The target is 5-formyltetrahydrofolate cyclo-ligase from Sphingomonadales: MSDDTDKATLRAIARQRRRAFVASLDPLAHRLAFKVIPSPLARRLADAQVVALYMGLDDEAPAQRLAAPLQAMGKTLALPRVLDRLGSMDFLSWRPEDRLFPGLFGTSHPEPTGDPVTPDVIVAPLIGFDRAMNRLGQGGGYYDRVFARYPDALRLGLAWSVQEHDDLPADPWDLPLNLILTEVELIEGYEA

The starting design was a 63-residue minibinder: MARKYVDEKLAIFLAQQLRFSDDDYDEDLEELIGLMDPEKDEEAVEKLEEALRAKQERKRRRQ

In silico complex, binder last:
């Protein structure tokens, strides 16, 4: 008998746990989390040139905090741009001092005056993860499509530790994460 | 009264990361130490204090 836990129910539980955790976190700890890249992660990123981040909203793990240390490592940063209502995205180069421009469906993206970039590393948001490196996303399929579009990119999930679950449902066509960084550890997948 | 929380794992992970940062985190490390329970969080306090000492040593060597 398969685990019939509804993904919508899992997302609701996971969002509440994340919200409660972040609300309880000491402001100093919250401010310091994700500001420094752990040495094992830096080694995995050594040959990457383009790192795609996301702008963390609300209680999401704040990927934008990685910008400064990644720039110090000489990396080019990028942010996603939504291309259509079906969840297609590409990536535009970005520096933290740049303004963002309104995009589709209430999103924002960097100035769209250059060619999109191809990321070597994609930092992906998530609602939940498990130790098998599965990711539970928001439900729109945006990052599942991104992973399929850029299959050679390293897939890094960014999460709060409370977002860990047991045995998330996985579709056979979904690509697992390669790495997961939380405020307390770096989790590496078996395949690398 | 609002509860403030710093998990011991988080404090240890921060200590390891901040120890090698070139940025000045001495006041942050001192504040983190103050948030720990010295009886329950002994390892976190030890790691944070080691990180603070290591950063102060690097400052002296630079001048």
């Amino acid at each position: 008998m398969s685990d019939d836990t509804d993904k919508a129910t899992l997302r609701a539980i996971a969002r509440q746990r994340r919200r409660a955790f972040v609300a309880s976190l000491d402001p100093l700890a919250h401010r310091l989390a994700f500001k420094v890249i752990p040495s094992p992660l830096a080694r995995r990123l050594a040959d990457a040139q383009v790192v795609a981040l996301y702008m963390g909203l609300d209680d999401e793990a704040p990927a934008q905090r990685l910008a400064a240390p990644l720039q110090a490592m000489g990396k080019t940063l990028a942010l996603p741009r939504v291309l259509d209502r079906l969840g297609s995205m590409d990536f535009l180069s970005w520096r933290p001092e740049d303004r963002l421009f309104p995009g589709l469906f209430g999103t924002s993206h960097p100035e769209p005056t250059g060619d999109p970039v191809t990321p070597d590393v994609i930092v992906a948001p998530l609602i939940g993860f498990d130790r098998a490196m599965n990711r539970l996303g928001q439900g729109g399929g945006y990052y599942d499509r991104v992973f399929a579009r850029y299959p050679d990119a390293l897939r890094l999930g960014l999460a709060w530790s409370v977002q860990e679950h047991d045995d998330l449902p996985a579709d056979p066509w979904d690509l697992p994460l390669n790495l997961i960084l939380t405020e307390v550890e770096l989790i590496e997948g078996y395949e690398a | 009264m609002a509860r403030k929380y710093v998990d011991e794992k988080l404090a240890i992970f921060l200590a390891q990361q901040l120890r090698f940062s070139d940025d000045d985190y001495d006041e942050d490390l001192e504040e983190l130490i103050g948030l720990m329970d010295p009886e329950k969080d002994e390892e976190a306090v030890e790691k944070l204090e080691e990180a603070l000492r290591a950063k102060q040593e690097r400052k002296r060597r630079r001048q």

The site joined two stretches of the target. One, from Ala23 to Ser39, ran through helix and loop and offered hydrophobic side chains such as Leu28, Leu32, Val36 and Pro38. The other, from Leu181 to Leu186, placed Val184 between the acidic Glu183 and Glu185.

The binder met this surface with two helices and an N-terminal loop, where its Tyr5 made backbone hydrogen bonds with the target's Ser24 and Asp26. All structures and binding outcomes here are predictions from a modeled interface, with nothing measured.

## Variant 1: Asp7 to Ser

When it came to changing Asp7 to Ser in the binder's N-terminal loop, predicted binding got better. Neither side chain kept a steady contact with the target, so the contacts did not explain the gain. Shedding a negative charge near an acidic part of the target may have helped. Ser7 was carried forward in the running best.

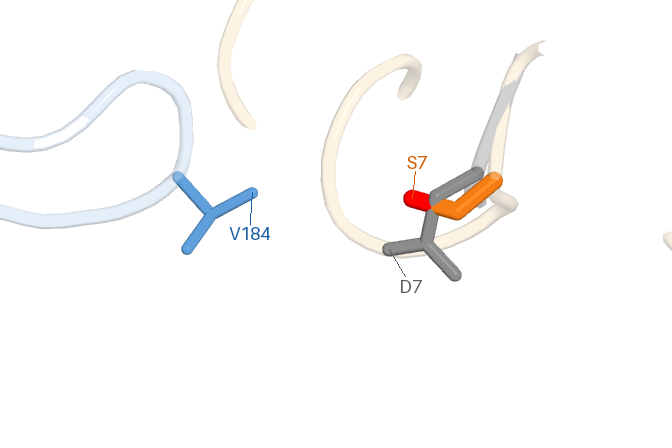
Asp7 to Ser near the target's Val184, with the old side chain in gray, the new one in orange and the target's residues in blue. Throughout, dashed lines are the polar contacts of just the one model drawn; the text goes by what most predictions agree on, which may be fewer bonds.

## Variant 2: Lys9 to Phe

Changing Lys9 to Phe in the binder's first helix brought a large loss in predicted affinity. The lysine had rested against the target's Val184 and formed a salt bridge with Glu185. With phenylalanine, the binder could not be placed reliably on the target. Lysine offers both a hydrocarbon stem and a positive tip, which probably suited this mixed surface better than an uncharged ring. Lys9 stayed.

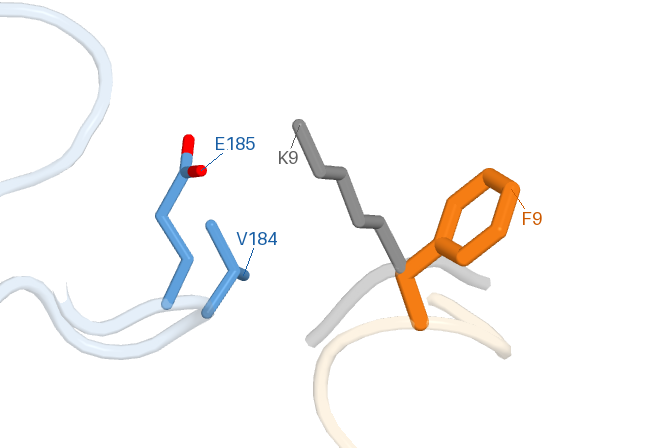
Lys9 to Phe, with the target's Val184 and Glu185.

## Variant 3: Phe13 to Asp and Tyr25 to Arg

The binder with Phe13 to Asp and Tyr25 to Arg was expected to bind far less avidly than the running best. Phe13, in the first helix, had spanned both stretches of the site, touching the target's Pro38, Leu181, Glu183, Val184 and Glu185. Tyr25, in the loop between the helices, had leaned on the target's Leu32.

No dependable bound structure emerged. Aspartate would put a negative charge beside the target's glutamates, and arginine a positive one against a leucine. Either could have been costly, and both were dropped.

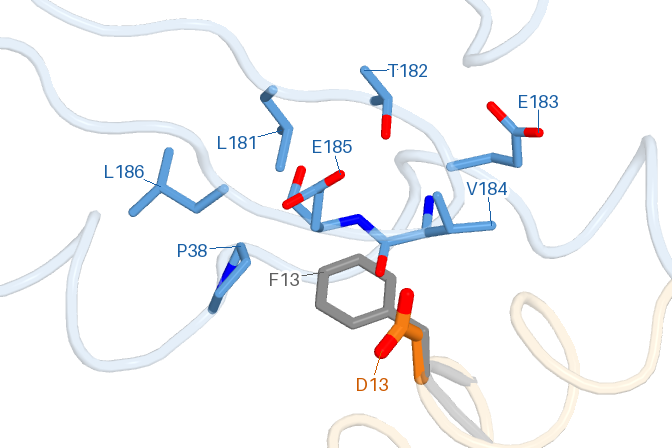
Phe13 to Asp, laid onto the earlier design's pose, with the target's Pro38 and Leu181 through Leu186.

## Variant 4: Leu10 to Met

Once Leu10 to Met was in the first helix, predicted affinity was much higher. Leucine had touched only the target's Glu183. Methionine kept that contact and also reached Ala29 and Ala33. Alanines leave room for a neighbor to come close, and the longer, unbranched side chain probably filled space that leucine could not. Met10 joined Ser7 in the running best.

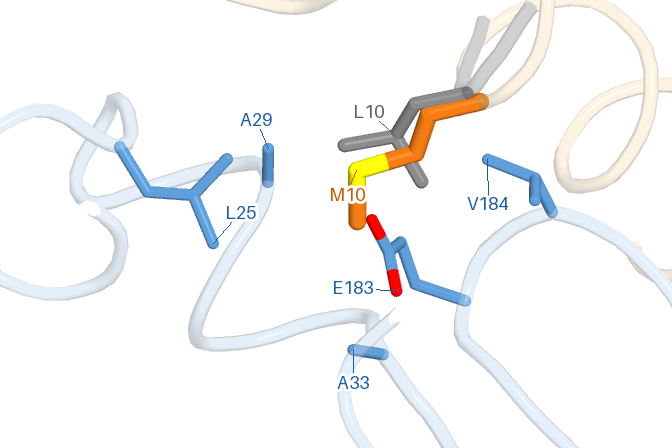
Leu10 to Met among the target's Leu25, Ala29, Ala33, Glu183 and Val184.

## Variant 5: Asp28 to Ile

As for Asp28 to Ile, early in the binder's second helix, modeled binding got much worse. Aspartate had lain against the target's Leu28 and Leu32. Isoleucine kept only Leu32, and the binder's Tyr25 lost its own contact with that residue. A greasier side chain might seem a natural partner for leucines, but its branched bulk may have disturbed the junction of loop and helix. Asp28 was retained.

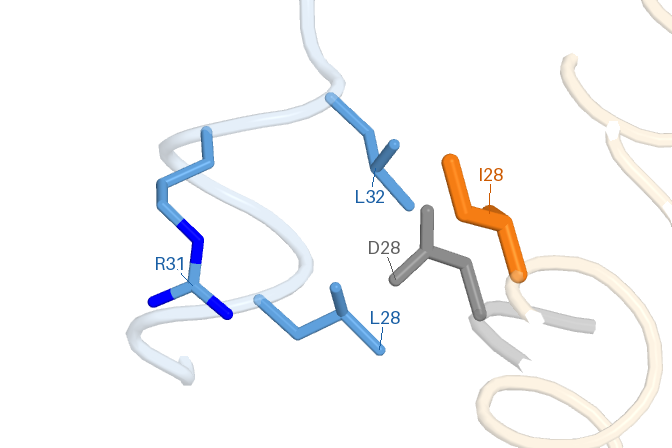
Asp28 to Ile, with the target's Leu28, Arg31 and Leu32.

## Variant 6: Gln17 to Leu and Phe20 to Glu

Pairing Gln17 to Leu with Phe20 to Glu, both late in the first helix, gave a gain in predicted affinity. Glutamine had touched the target's Val36, whereas leucine covered both Val36 and Pro38. Phe20 had lacked a lasting partner, but glutamate hydrogen-bonded to the target's Ser39. The binder's Ser21 and Tyr25 also settled against Val36.

Each change made chemical sense, matching a nonpolar side chain to a nonpolar patch and an acceptor to a hydroxyl, but neither could be credited alone. Both were carried forward.

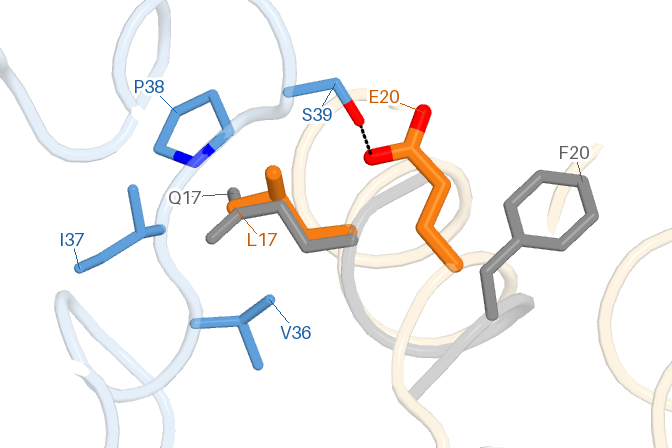
Gln17 to Leu and Phe20 to Glu along the target's Val36, Ile37, Pro38 and Ser39.

## Variant 7: Leu14 to Tyr

With Leu14 to Tyr in its first helix, the binder was predicted to hold the target less tightly than the running best. Leucine had contacted the target's Leu32. Tyrosine kept that, added Ala29 and Ala33, and hydrogen-bonded to the Ala29 backbone.

The costs appeared elsewhere. The binder's Met10 lost those same alanines, Phe13 lost the target's Pro38, and Lys9 came near the target's like-charged Arg131. Although Tyr5 picked up the target's Phe21 and Leu25, the larger ring seemed to crowd out more useful contacts than it supplied. Leu14 stayed.

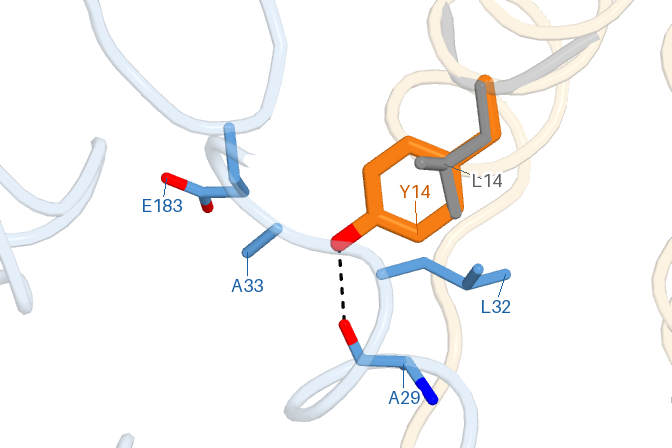
Leu14 to Tyr, with the target's Ala29, Leu32, Ala33 and Glu183.

## Variant 8: Val6 to Ile

After Val6 to Ile went into the N-terminal loop, computed affinity was essentially unchanged. Valine had sat against the target's Asp26 and Ala29, while isoleucine touched only Ala29. Both are branched and hydrophobic, so they probably supported the loop in similar ways. The running best kept Val6.

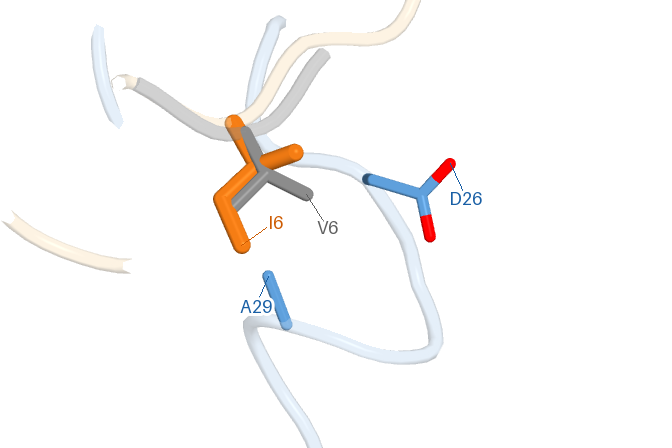
Val6 to Ile beside the target's Asp26 and Ala29.

## Variant 9: Ser7 to Thr

In the case of Ser7 to Thr, predicted binding stayed about where it was. Both small, polar loop residues only grazed the target's Val184, apparently leaving the extra methyl group little to do. The binder's Tyr5 gained a hydrogen bond to the target's Ser24, without a clear benefit. Ser7 remained.

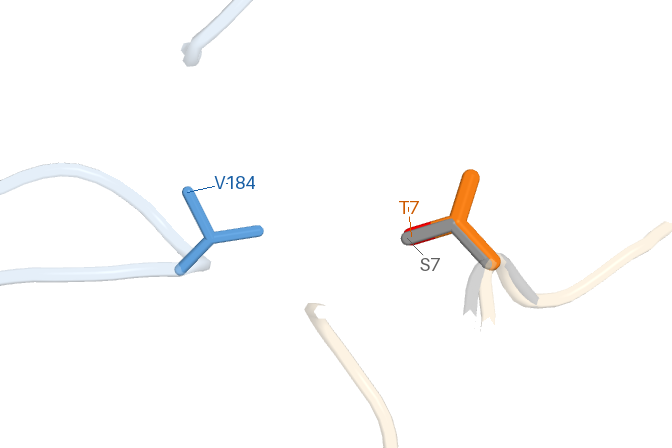
Ser7 to Thr near the target's Val184.

## Variant 10: Phe13 to Tyr

Changing Phe13 to Tyr left predicted affinity roughly level with the running best. The new ring still lay on the target's Glu183, Val184 and Glu185 but lost Pro38 and Leu181, while the binder's Met10 gained Val184. The hydroxyl may have nudged the ring away from its nonpolar neighbors, with the remaining packing enough to compensate. Phe13 was kept.

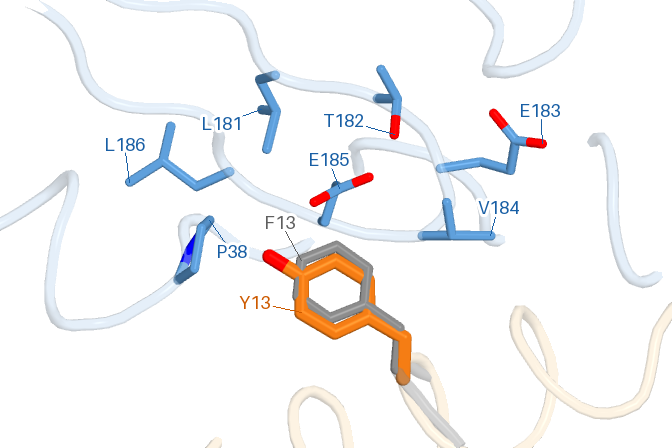
Phe13 to Tyr, with the target's Pro38 and Leu181 through Leu186.

## Variant 11: Met10 to His

The binder with Met10 to His was expected to bind about as avidly as the running best. Histidine gave up the target's Ala33 but still touched Ala29 and Glu183. Methionine and histidine both bridged that pair, which the original leucine had not, suggesting that reach and shape mattered more here than hydrophobicity. Met10 held its place.

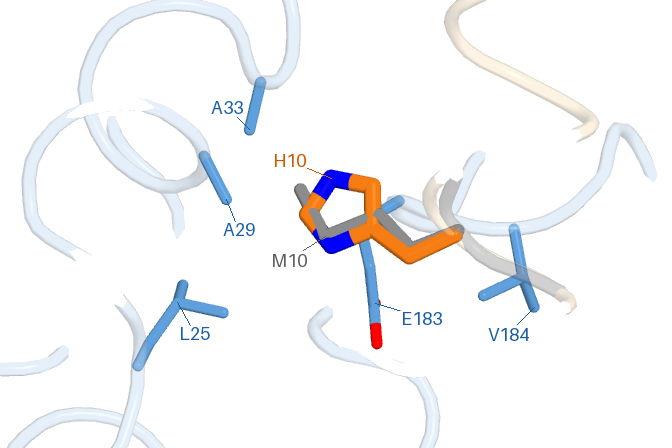
Met10 to His among the target's Leu25, Ala29, Ala33, Glu183 and Val184.

## Variant 12: Leu14 to Ser and Leu32 to Ile

Once the binder carried Leu14 to Ser and Leu32 to Ile, predicted affinity was far lower. These leucines, one from each helix, had converged on the target's Leu32, and the binder's Leu32 had also touched the target's Leu28.

The variant yielded no trustworthy bound arrangement. Serine removes most of a hydrophobic side chain and isoleucine moves the branch toward the backbone, so either or both could have loosened this cluster. Neither was kept.

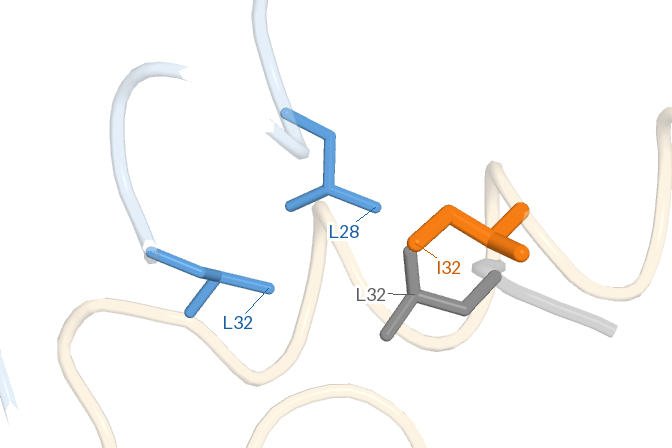
The binder's Leu32 to Ile, laid onto the earlier design's pose, with the target's Leu28 and Leu32.

## Variant 13: Val6 to Ser

When it came to Val6 to Ser, modeled binding got much worse. Serine left valine's place against the target's Asp26 and Ala29 and merely brushed Phe21, Ser161 and Val184. Its loop neighbors let go too: Lys4 lost the target's Asp26, and Tyr5 lost its contact with Ser24 and its backbone hydrogen bond with Asp26. Since isoleucine had been tolerated, a hydrophobic side chain here probably held the loop in position for backbone pairing. Val6 stayed.

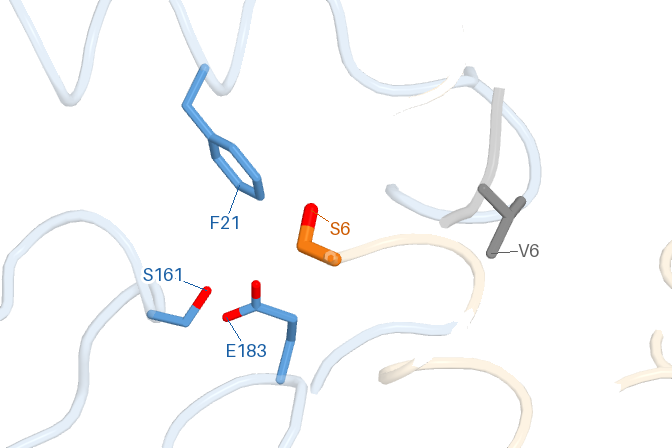
Val6 to Ser, with the old binder laid onto the new pose, near the target's Phe21, Ser161 and Glu183.

## Variant 14: Ser7 to Phe and Leu35 to Lys

Combining Ser7 to Phe with Leu35 to Lys produced a steep loss in predicted affinity. Ser7 had only skimmed the target's Val184, and Leu35, in the second helix, had rested on the target's Asp26. Lysine might have paired with that aspartate, but the modeled complex was too uncertain to read. A bulky ring in the loop, the loss of leucine's packing, or both could have been responsible. Both changes were set aside.

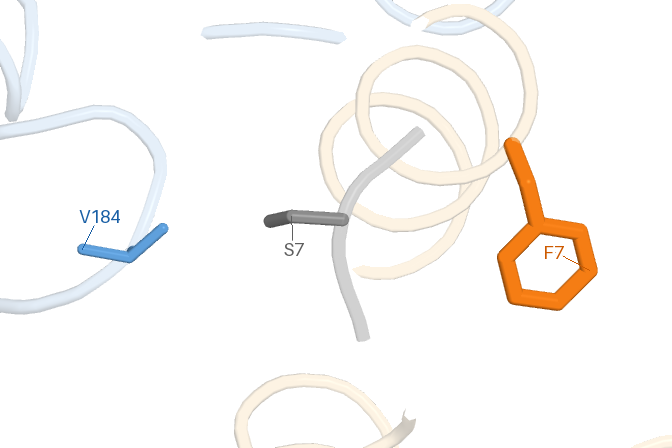
Ser7 to Phe, laid onto the earlier design's pose, near the target's Val184.

## Variant 15: Asp28 to Ser

With Asp28 to Ser, the binder was predicted to hold the target about as tightly as the running best. By this stage Asp28 touched only the target's Leu32, and serine did the same. Set beside the isoleucine result, this suggested that the position suited a small polar residue and did not need a charge. Asp28 remained.

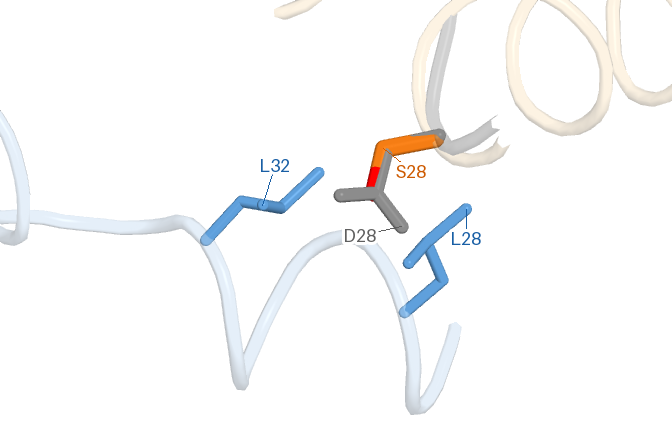
Asp28 to Ser, with the target's Leu28 and Leu32.

## What this target wants from a binder

The best design overall combined Asp7 to Ser, Leu10 to Met, Gln17 to Leu and Phe20 to Glu: MARKYVSEKMAIFLAQLLRESDDDYDEDLEELIGLMDPEKDEEAVEKLEEALRAKQERKRRRQ

Its predicted binding was far better than the starting design's, and its interface was modeled with confidence.

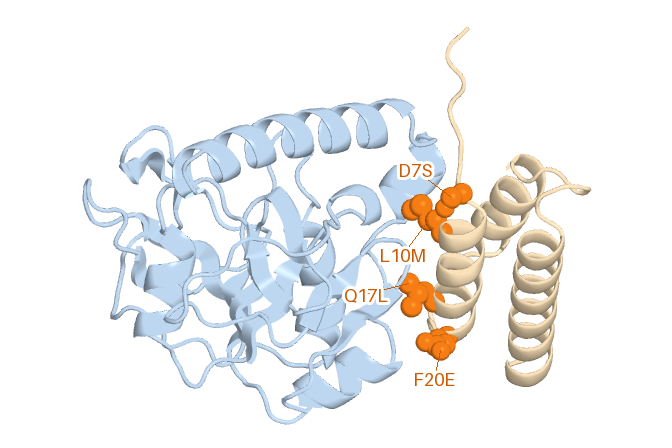
The whole final complex, with the target in pale blue, the binder in pale orange and the side chains that differ from the start as orange spheres.

The predictions favored a first helix that spanned both stretches of the site. That meant an aromatic ring at binder position 13, and methionine or histidine at 10 to link the target's Ala29 and Glu183. They also favored lysine at 9 and, tested only as a pair, leucine at 17 against the target's Val36 and Pro38 with glutamate at 20 facing Ser39.

In the binder's N-terminal loop, they favored valine or isoleucine at 6, apparently to support Tyr5's backbone pairing, and serine or threonine at 7. A small polar residue suited 28. The binder's leucines at 14, 32 and 35 looked worth keeping, though the last two were never changed alone.

The predictions argued against serine at 6, phenylalanine at 9 and isoleucine at 28, and against putting charges in place of Phe13 and Tyr25 together. They also disfavored tyrosine at 14, which gained contacts of its own while its neighbors lost theirs.